Client: My target is an ArsR-type helix-turn-helix protein from Paenibacillaceae.

Target sequence: MKVLYHPERDDIQLSSVLYALSDPIRLSVVAEMRRSGERPCNYFEVPIAKSTLSHHIRTLREAGVITTRIQGTQRFISVREEDLEARFPGLLNSILEAYEKTQSQEQCAESE

Starting nanobody: EVQLVESGGGLVQAGGSLRLSCVASGIIVSRVMIAWYRQPPGNERDWVATILLDSIDYADSVKGRFTVSRDNAKNTLYLQMNSLEPEDTATYYCWDHYRKIWGQGTLVTVSS

A model of the two together, with the target as the first chain:
């Protein structure tokens, strides 16, 4: 039986969470996971190589941002919202709200 | 409203080159995850390449032959396709991953 590492709530480190969310692909994936809820890993259809996605998922899991539940041959992933809110109140919400604003903004005049 | 418009498709001989363009409006291409997909005749869409900020990833089948680039002033993404093979024949699409929006596609036909 394969045992996946997840830090306990009290062992989640702020610096590890910030590092895990600093990558634009990982940030994008976490935002999608929160919107969708728990899903099998292959649900997200992130347009990157599967080995690259697996590495990102491991990085997020080991930082305490997500949890992976193994059921048969499938891995279900979800954001550890309750744990992150308990450890760092408001942090994840603020980060993802800022991320969503950058994704929904109209084209700036500066880019013209 | 977000729009993605592909262009640059056409008929090309095997071994040849072609550059596709994806002009975006309603988003800033330098800030979002944009991917190229292709749909061979009678088949499902296949992932080709993705760009997000400075990160670029390619499907194994196109590595070394295709290059993604970006012109921020024109809000345009490019796909440079070299050493084309008949198996590269497909309709090529841009994809905004966050919004789940496709462009209309541009047809590339590679003749032997």
């Amino acid at each position: 039986m394969k045992v996946l590492y997840h830090p306990e709530r009290d062992d989640i480190q702020l610096s590890s969470v910030l590092y895990a969310l600093s990558d634009p692909i990982r940030l994008s994936v976490v935002a999608e996971m929160r919107r969708s809820g728990e899903r099998p890993c292959n649900y997200f259809e992130v347009p990157i190589a599967k080995s690259t996605l697996s590495h990102h998922i491991r990085t997020l899991r080991e930082a305490g941002v997500i949890t992976t539940r193994i059921q048969g041959t499938q891995r279900f992933i979800s954001v550890r919202e309750e744990d992150l809110e308990a450890r760092f109140p408001g942090l994840l919400n603020s980060i993802l709200e800022a991320y969503e604003k950058t994704q929904s903004q109209e084209q700036c005049a500066e880019s013209e | 409203e977000v729009q993605l418009v592909e262009s640059g498709g056409g008929l090309v001989q095997a071994g040849g080159s072609l550059r596709l363009s994806c002009v975006a409006s309603g988003i800033i291409v330098s800030r979002v995850m944009i991917a190229w997909y292709r749909q061979p005749p009678g088949n499902e869409r296949d992932w080709v390449a993705t760009i997000l900020l400075d990160s670029i990833d390619y499907a194994d089948s196109v590595k070394g032959r295709f290059t993604v680039s970006r012109d921020n002033a024109k809000n345009t993404l490019y796909l440079q396709m070299n050493s084309l093979e008949p198996e590269d024949t497909a309709t090529y699409y841009c994809w905004d991953h966050y919004r789940k929006i496709w462009g209309q596609g541009t047809l590339v036909t590679v003749s032997s």

Where is the site?

Consultant: It spans the target's helix bearing Pro24, Ile25, Ser28 and Glu32, the loop around Pro47, and the helix end and tail from Tyr99 to Gln107. Numbering is sequential along each chain, not an antibody scheme. All structures and binding effects here are computed estimates, not measurements.

Client: Does R99N make this binder stickier to the target?

Consultant: No, it is predicted to be about equally sticky. In CDR3, Arg99 hydrogen-bonds to the backbone of target Gln103, whereas the shorter Asn only grazes that residue. The bond seems to add little here. The starting design remains the parent, the best so far, on which each step builds.

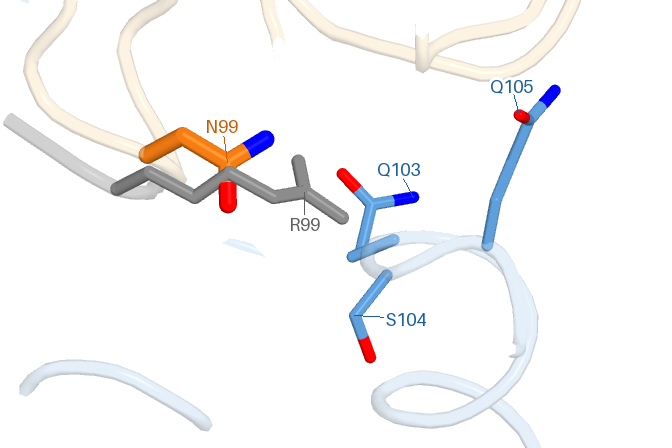
R99N near target Gln103, Ser104 and Gln105, with the old side chain gray, the new one orange and the target blue. Dashes in these pictures mark polar contacts in a single prediction; the text follows the consensus of the predictions, so the two can differ.

Client: Which way does L53Q shift affinity?

Consultant: Upward; predicted affinity rises, and this becomes the parent. Leu and Gln at this CDR2 position both rest against target Pro24, so the contacts don't explain the gain.

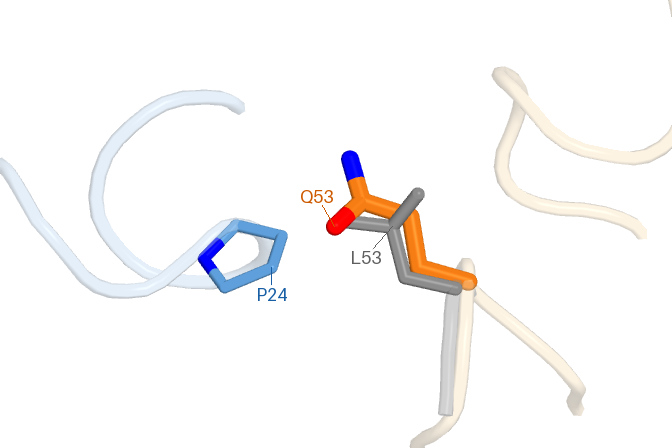
L53Q beside target Pro24.

Client: With R31H and L52F, would the complex be more or less stable?

Consultant: More stable, by prediction, and both carry forward. His31 in CDR1 keeps Arg's backbone hydrogen bond to target Gln103. In CDR2, Phe52 retains Leu's contacts with target Pro24 and Ile25 and also reaches Ser28 and Gln103. The broader ring plausibly fills the space better, though this step cannot divide the credit.

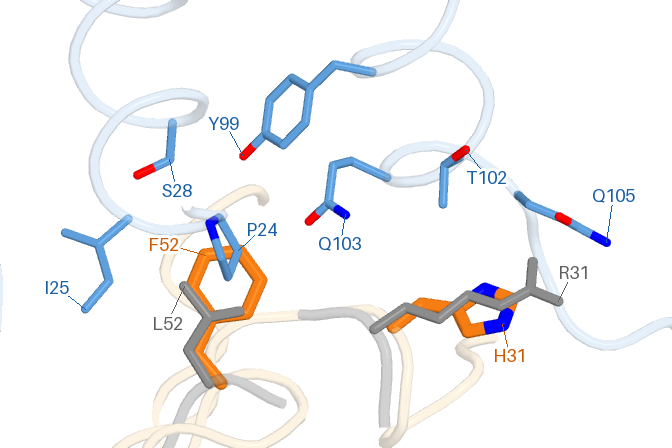
R31H and L52F with target Pro24, Ile25, Ser28 and Gln103.

Client: Do F52L and Y98I tend to improve or spoil binding?

Consultant: They are expected to spoil it, so the parent stays. Leu52 gives up target Ser28 and Gln103. In CDR3, Tyr98 hydrogen-bonds to target Glu100 and lies against Gln103 and Ser104; Ile cannot make that bond and only brushes Ser28 and Gln103. Either loss could matter.

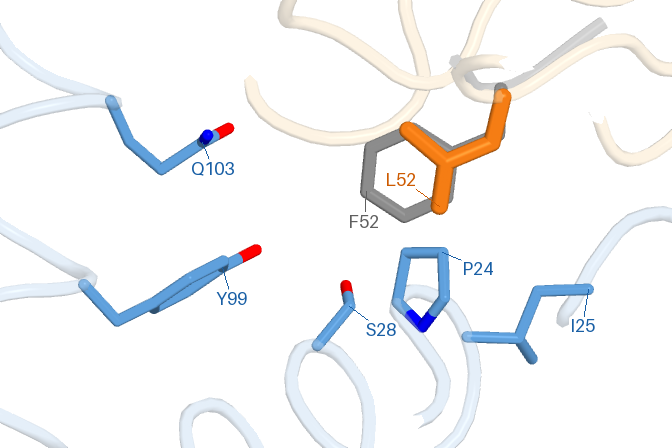
F52L with target Pro24, Ile25, Ser28 and Gln103.

Client: Do I27N and V32L make it stickier?

Consultant: No, far less sticky in the prediction, and neither is kept. In the parent's CDR1, Ile27 and Val32 only skim target Gln107 and Gln103, respectively. The variant has no reliable placement on the target. These residues may support the loop's shape, but that is a guess.

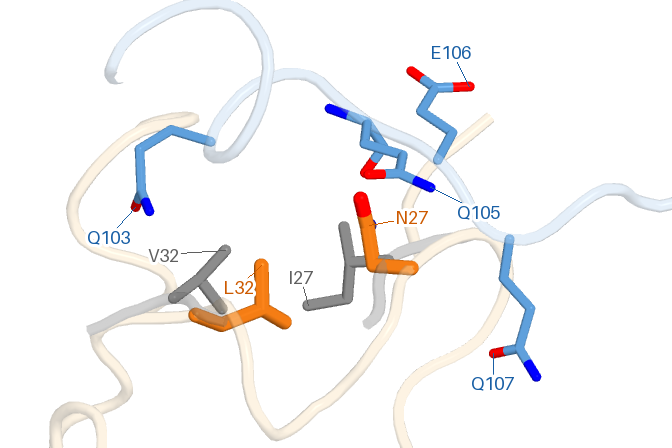
I27N and V32L, laid onto the parent's pose, near target Gln103 and Gln107.

Client: Predict the direction for F52Q.

Consultant: Sharply downward in predicted affinity, so Phe stays. Gln52 still meets target Pro24 and gains a hydrogen bond to Tyr99, but loses Ile25, Ser28 and Gln103. This mutation comes alone, and it suggests that a polar bond cannot replace a ring covering this partly hydrophobic patch.

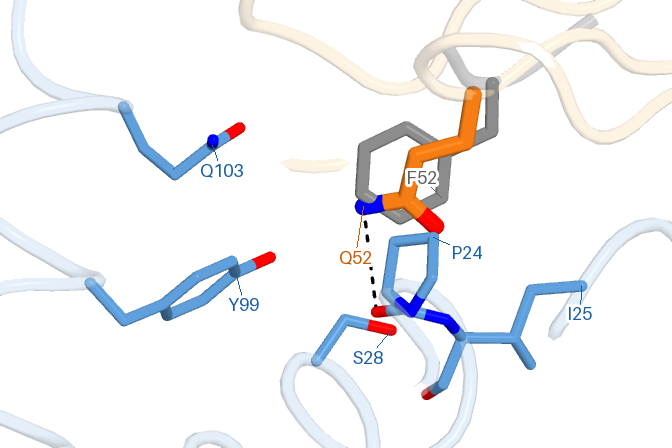
F52Q with target Pro24, Ile25, Ser28, Tyr99 and Gln103.

Client: If F52L and Q53R went in, would the complex be more or less stable?

Consultant: Less stable, as modelled, and the parent stands. Leu52 again covers only target Pro24 and Ile25, while Arg53 has little of Gln's contact with Pro24. That fits a preference for Phe52, although Arg may share the blame.

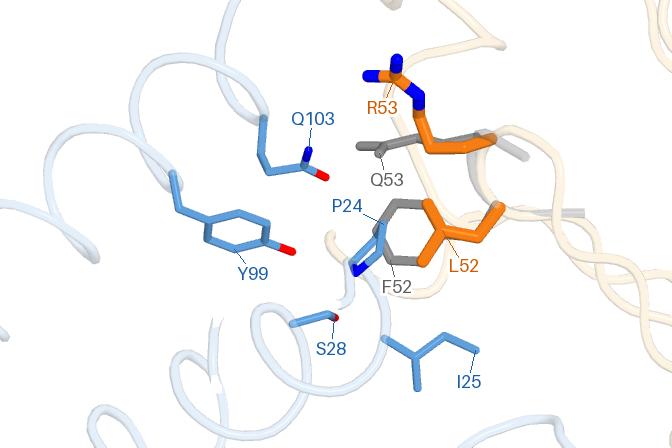
F52L and Q53R near target Pro24, Ile25, Ser28 and Gln103.

Client: Would D57L with Y98G improve or spoil binding?

Consultant: The pair is predicted to spoil it and is dropped. In CDR2, Asp57 hydrogen-bonds to the backbone of target Ala49; Leu instead leans on Ile48. Gly98 has no side chain to replace Tyr's contacts with target Glu100, Gln103 and Ser104, and binder Phe52 also loses Gln103.

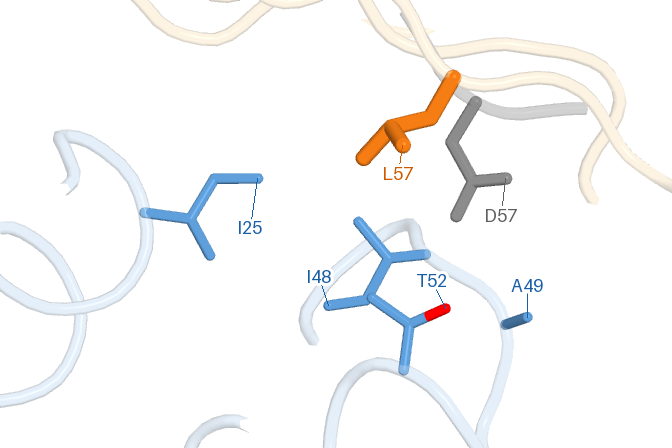
D57L beside target Ile48 and Ala49.

Client: Is the binder stickier with A35P and D57N?

Consultant: No, it should be less sticky, so neither is kept. Pro35 in CDR1 touches target Pro47 as Ala does, and Asn57 trades the Ala49 bond for contact with Ile48. Binder Val32 gains target Gln103, but binder Met33, Thr50 and Phe52 lose Val46, Pro47 and Gln103, respectively. Proline, lacking a backbone NH, may disturb its strand.

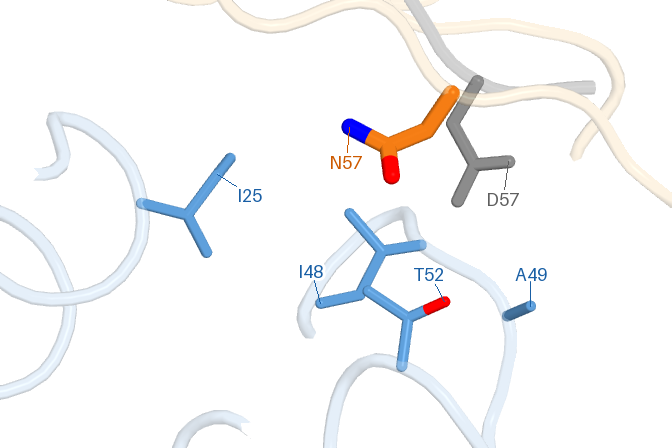
D57N beside target Ile48 and Ala49.

Client: Where do D57I and Y98H send affinity?

Consultant: Steeply downward, by prediction; the parent is unchanged. Ile57 also swaps the bond to target Ala49 for contact with Ile48. His98 is aromatic but shorter than Tyr, and makes only glancing contact with target Arg35 and Glu100, without the hydrogen bond. Binder Phe52 again loses Gln103. The two mutations' shares cannot be separated.

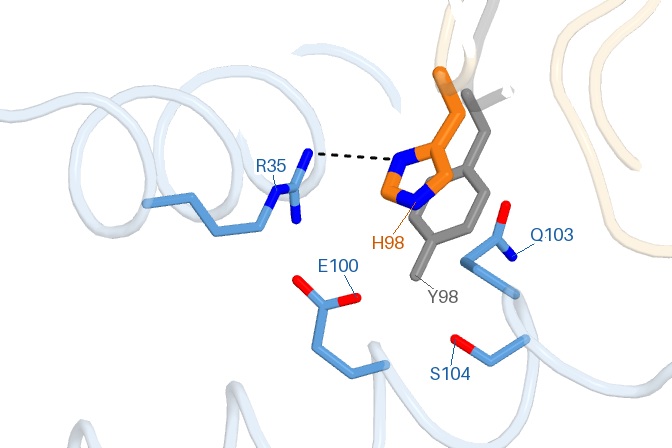
Y98H with target Arg35, Glu100, Gln103 and Ser104.

Client: Would G26A make the complex more or less stable?

Consultant: More stable in the model, making this the parent. Ala26 in CDR1 keeps Gly's backbone-to-backbone hydrogen bond with target Gln107 and adds contact with Glu106. Binder Ile28 now meets Glu106 too, and Val32 settles against Gln103. The methyl group probably adds surface while steadying the loop along the target's tail.

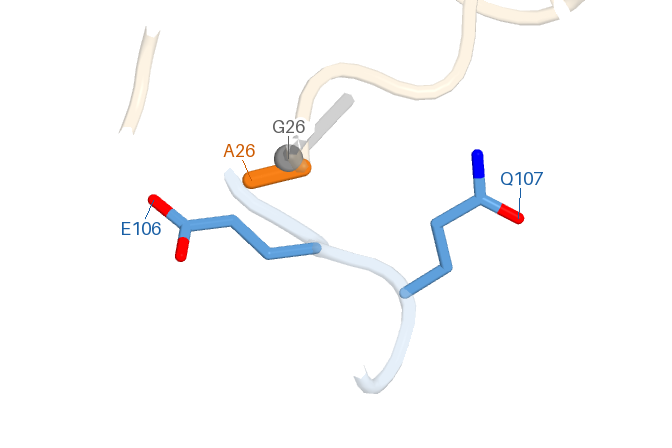
G26A with target Glu106 and Gln107.

Client: Do Y98F and R99Y help or harm binding?

Consultant: They are predicted to harm it badly and are discarded. Without the hydroxyl, Phe98 loses the bond to target Glu100 and contacts Ser28 instead of Gln103 and Ser104. Tyr99 rests on target Gln107, giving up Arg's bonds to the Gln103 and Ser104 backbone. Binder Ala26 loses its Gln107 bond, and Ile28 loses Gln105 and Gln107. New contacts from binder His31 to Glu106 and Asp57 to Thr52 apparently cannot compensate.

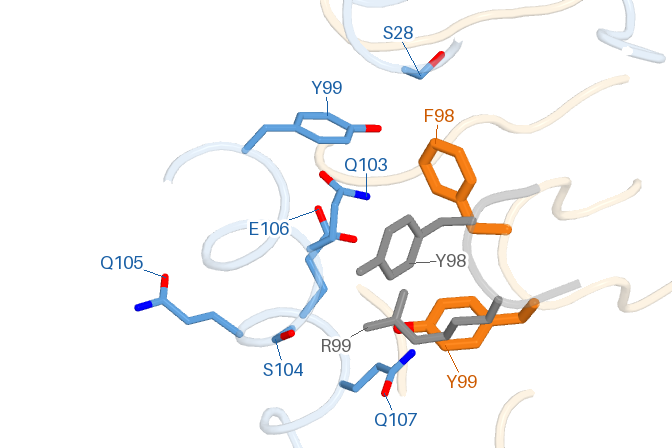
Y98F and R99Y with target Ser28, Gln103, Ser104 and Gln107.

Client: Do M33N and Q53I make it stickier?

Consultant: No, the prediction is far less sticky, so the parent holds. Met33 in CDR1 covers target Val46 and Pro47, and Gln53 touches Pro24. The variant's position is too uncertain to read contacts from. A short, polar Asn may suit that hydrophobic loop poorly, but Ile53 could also contribute.

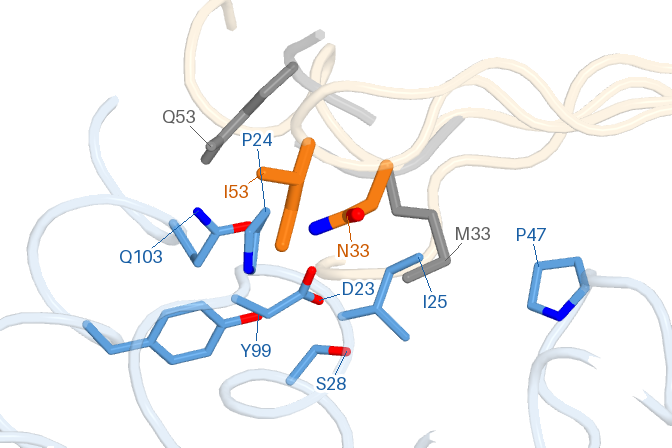
M33N and Q53I, laid onto the parent's pose, near target Pro24 and Pro47.

Client: How do S55F and D57G shift affinity?

Consultant: Upward; computed affinity rises, and both enter the parent. In CDR2, Ser55 hardly reaches target Ile25, while Phe spans Ile25 and Ile48, plausibly shielding both hydrophobic side chains. Gly57 makes no lasting contact, so the Ala49 bond is dispensable in this combination. The gain also survives binder Thr50 losing its packing with Pro47, Gln53 its contact with Pro24, and Asn75 its bond to Gln107.

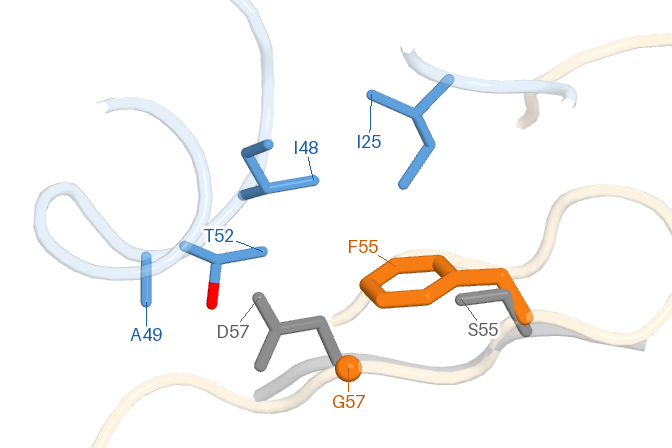
S55F and D57G with target Ile25, Ile48 and Ala49.

Client: With F55E, is the complex more or less stable?

Consultant: Far less stable, as predicted; Phe stays. Glu55 abandons target Ile25 and Ile48 and puts a negative charge near Asp23, so lost packing and repulsion probably combine. Binder Thr50 and Gln53 regain their contacts, while Ala26 loses target Glu106.

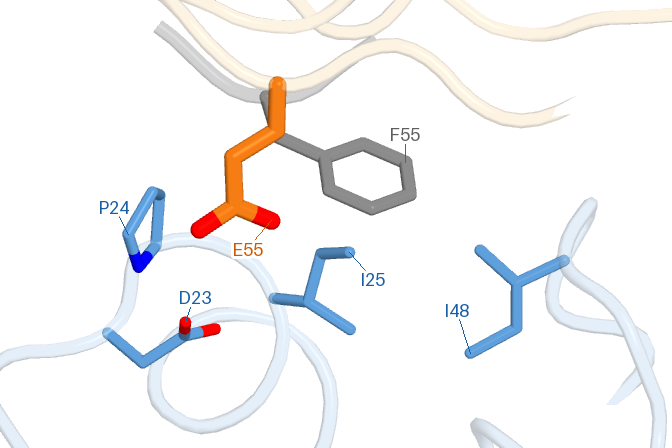
F55E with target Asp23, Ile25 and Ile48.

Client: Do V32L and A35I tend to improve or spoil binding?

Consultant: They are expected to spoil it severely and are not kept. Leu32 and Ile35 still touch target Gln103 and Pro47, respectively. Binder Gln53 regains Pro24, but Met33 loses Pro47, His31 its bond to Thr102, and Ala26 its contact with Glu106. The extra bulk may displace CDR1.

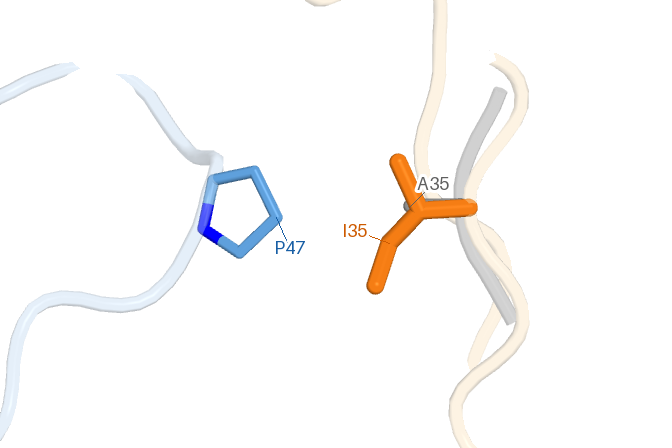
A35I beside target Pro47.

Client: Do H31N and H97I make it stickier?

Consultant: No, much less sticky by prediction, so the parent remains. Asn31 reproduces His's interactions with target Thr102 and Gln103. In CDR3, Ile97 keeps target Pro47 but cannot make His's hydrogen bond to Glu32. Binder Gln53 regains Pro24, while Phe52 loses Ser28 and Arg99 its Ser104 bond. I suspect position 97, though no step isolates it.

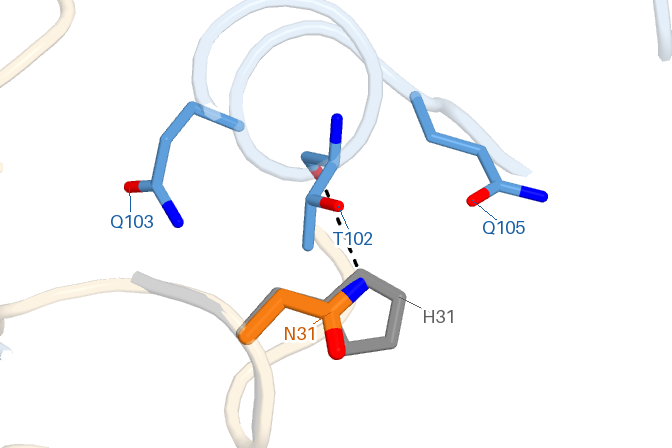
H31N with target Thr102, Gln103 and Gln105.

Client: Which design is best overall?

Consultant: The one carrying G26A, R31H, L52F, L53Q, S55F and D57G. It is predicted to bind far better than the start, with a confidently modelled interface.

Final sequence: EVQLVESGGGLVQAGGSLRLSCVASAIIVSHVMIAWYRQPPGNERDWVATIFQDFIGYADSVKGRFTVSRDNAKNTLYLQMNSLEPEDTATYYCWDHYRKIWGQGTLVTVSS

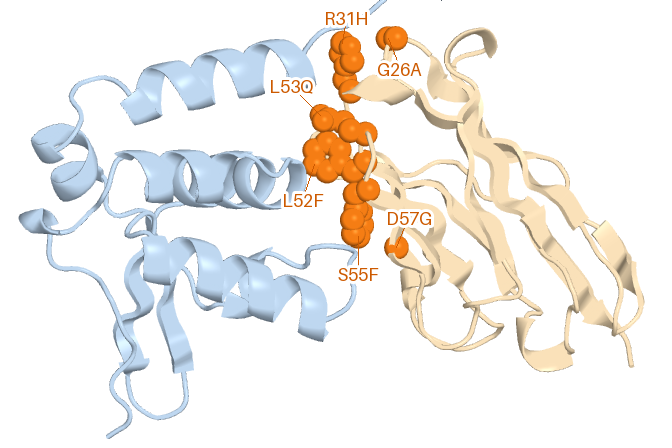
The final complex, with the target pale blue, the binder pale orange and side chains that differ from the start as orange spheres.

Client: What does this target want from a binder?

Consultant: The predictions favor hydrophobic cover for target Pro24, Ile25 and Ile48, supplied by binder Phe52 and Phe55. Target Pro47 sits among binder Met33, Ala35, Tyr37, Trp47 and His97, with Trp47 and Thr50 bonding to its backbone.

The target's acidic residues appear to want polar partners: binder His97 and Lys100 for Glu32, and the hydroxyl of Tyr98 for Glu100. Along target Thr102 to Gln107, the favored design uses a small Ala26, a hydrophobic Ile28, and hydrogen bonds from His31 and Arg99. Gln suits binder position 53, and Gly works at 57 alongside Phe55.

The clearest things to avoid are a polar replacement for Phe52 and a negative charge at 55. With less certainty, since those mutations come in pairs, the predictions also disfavor enlarging Val32 or Ala35 and replacing Met33, His97 or Tyr98.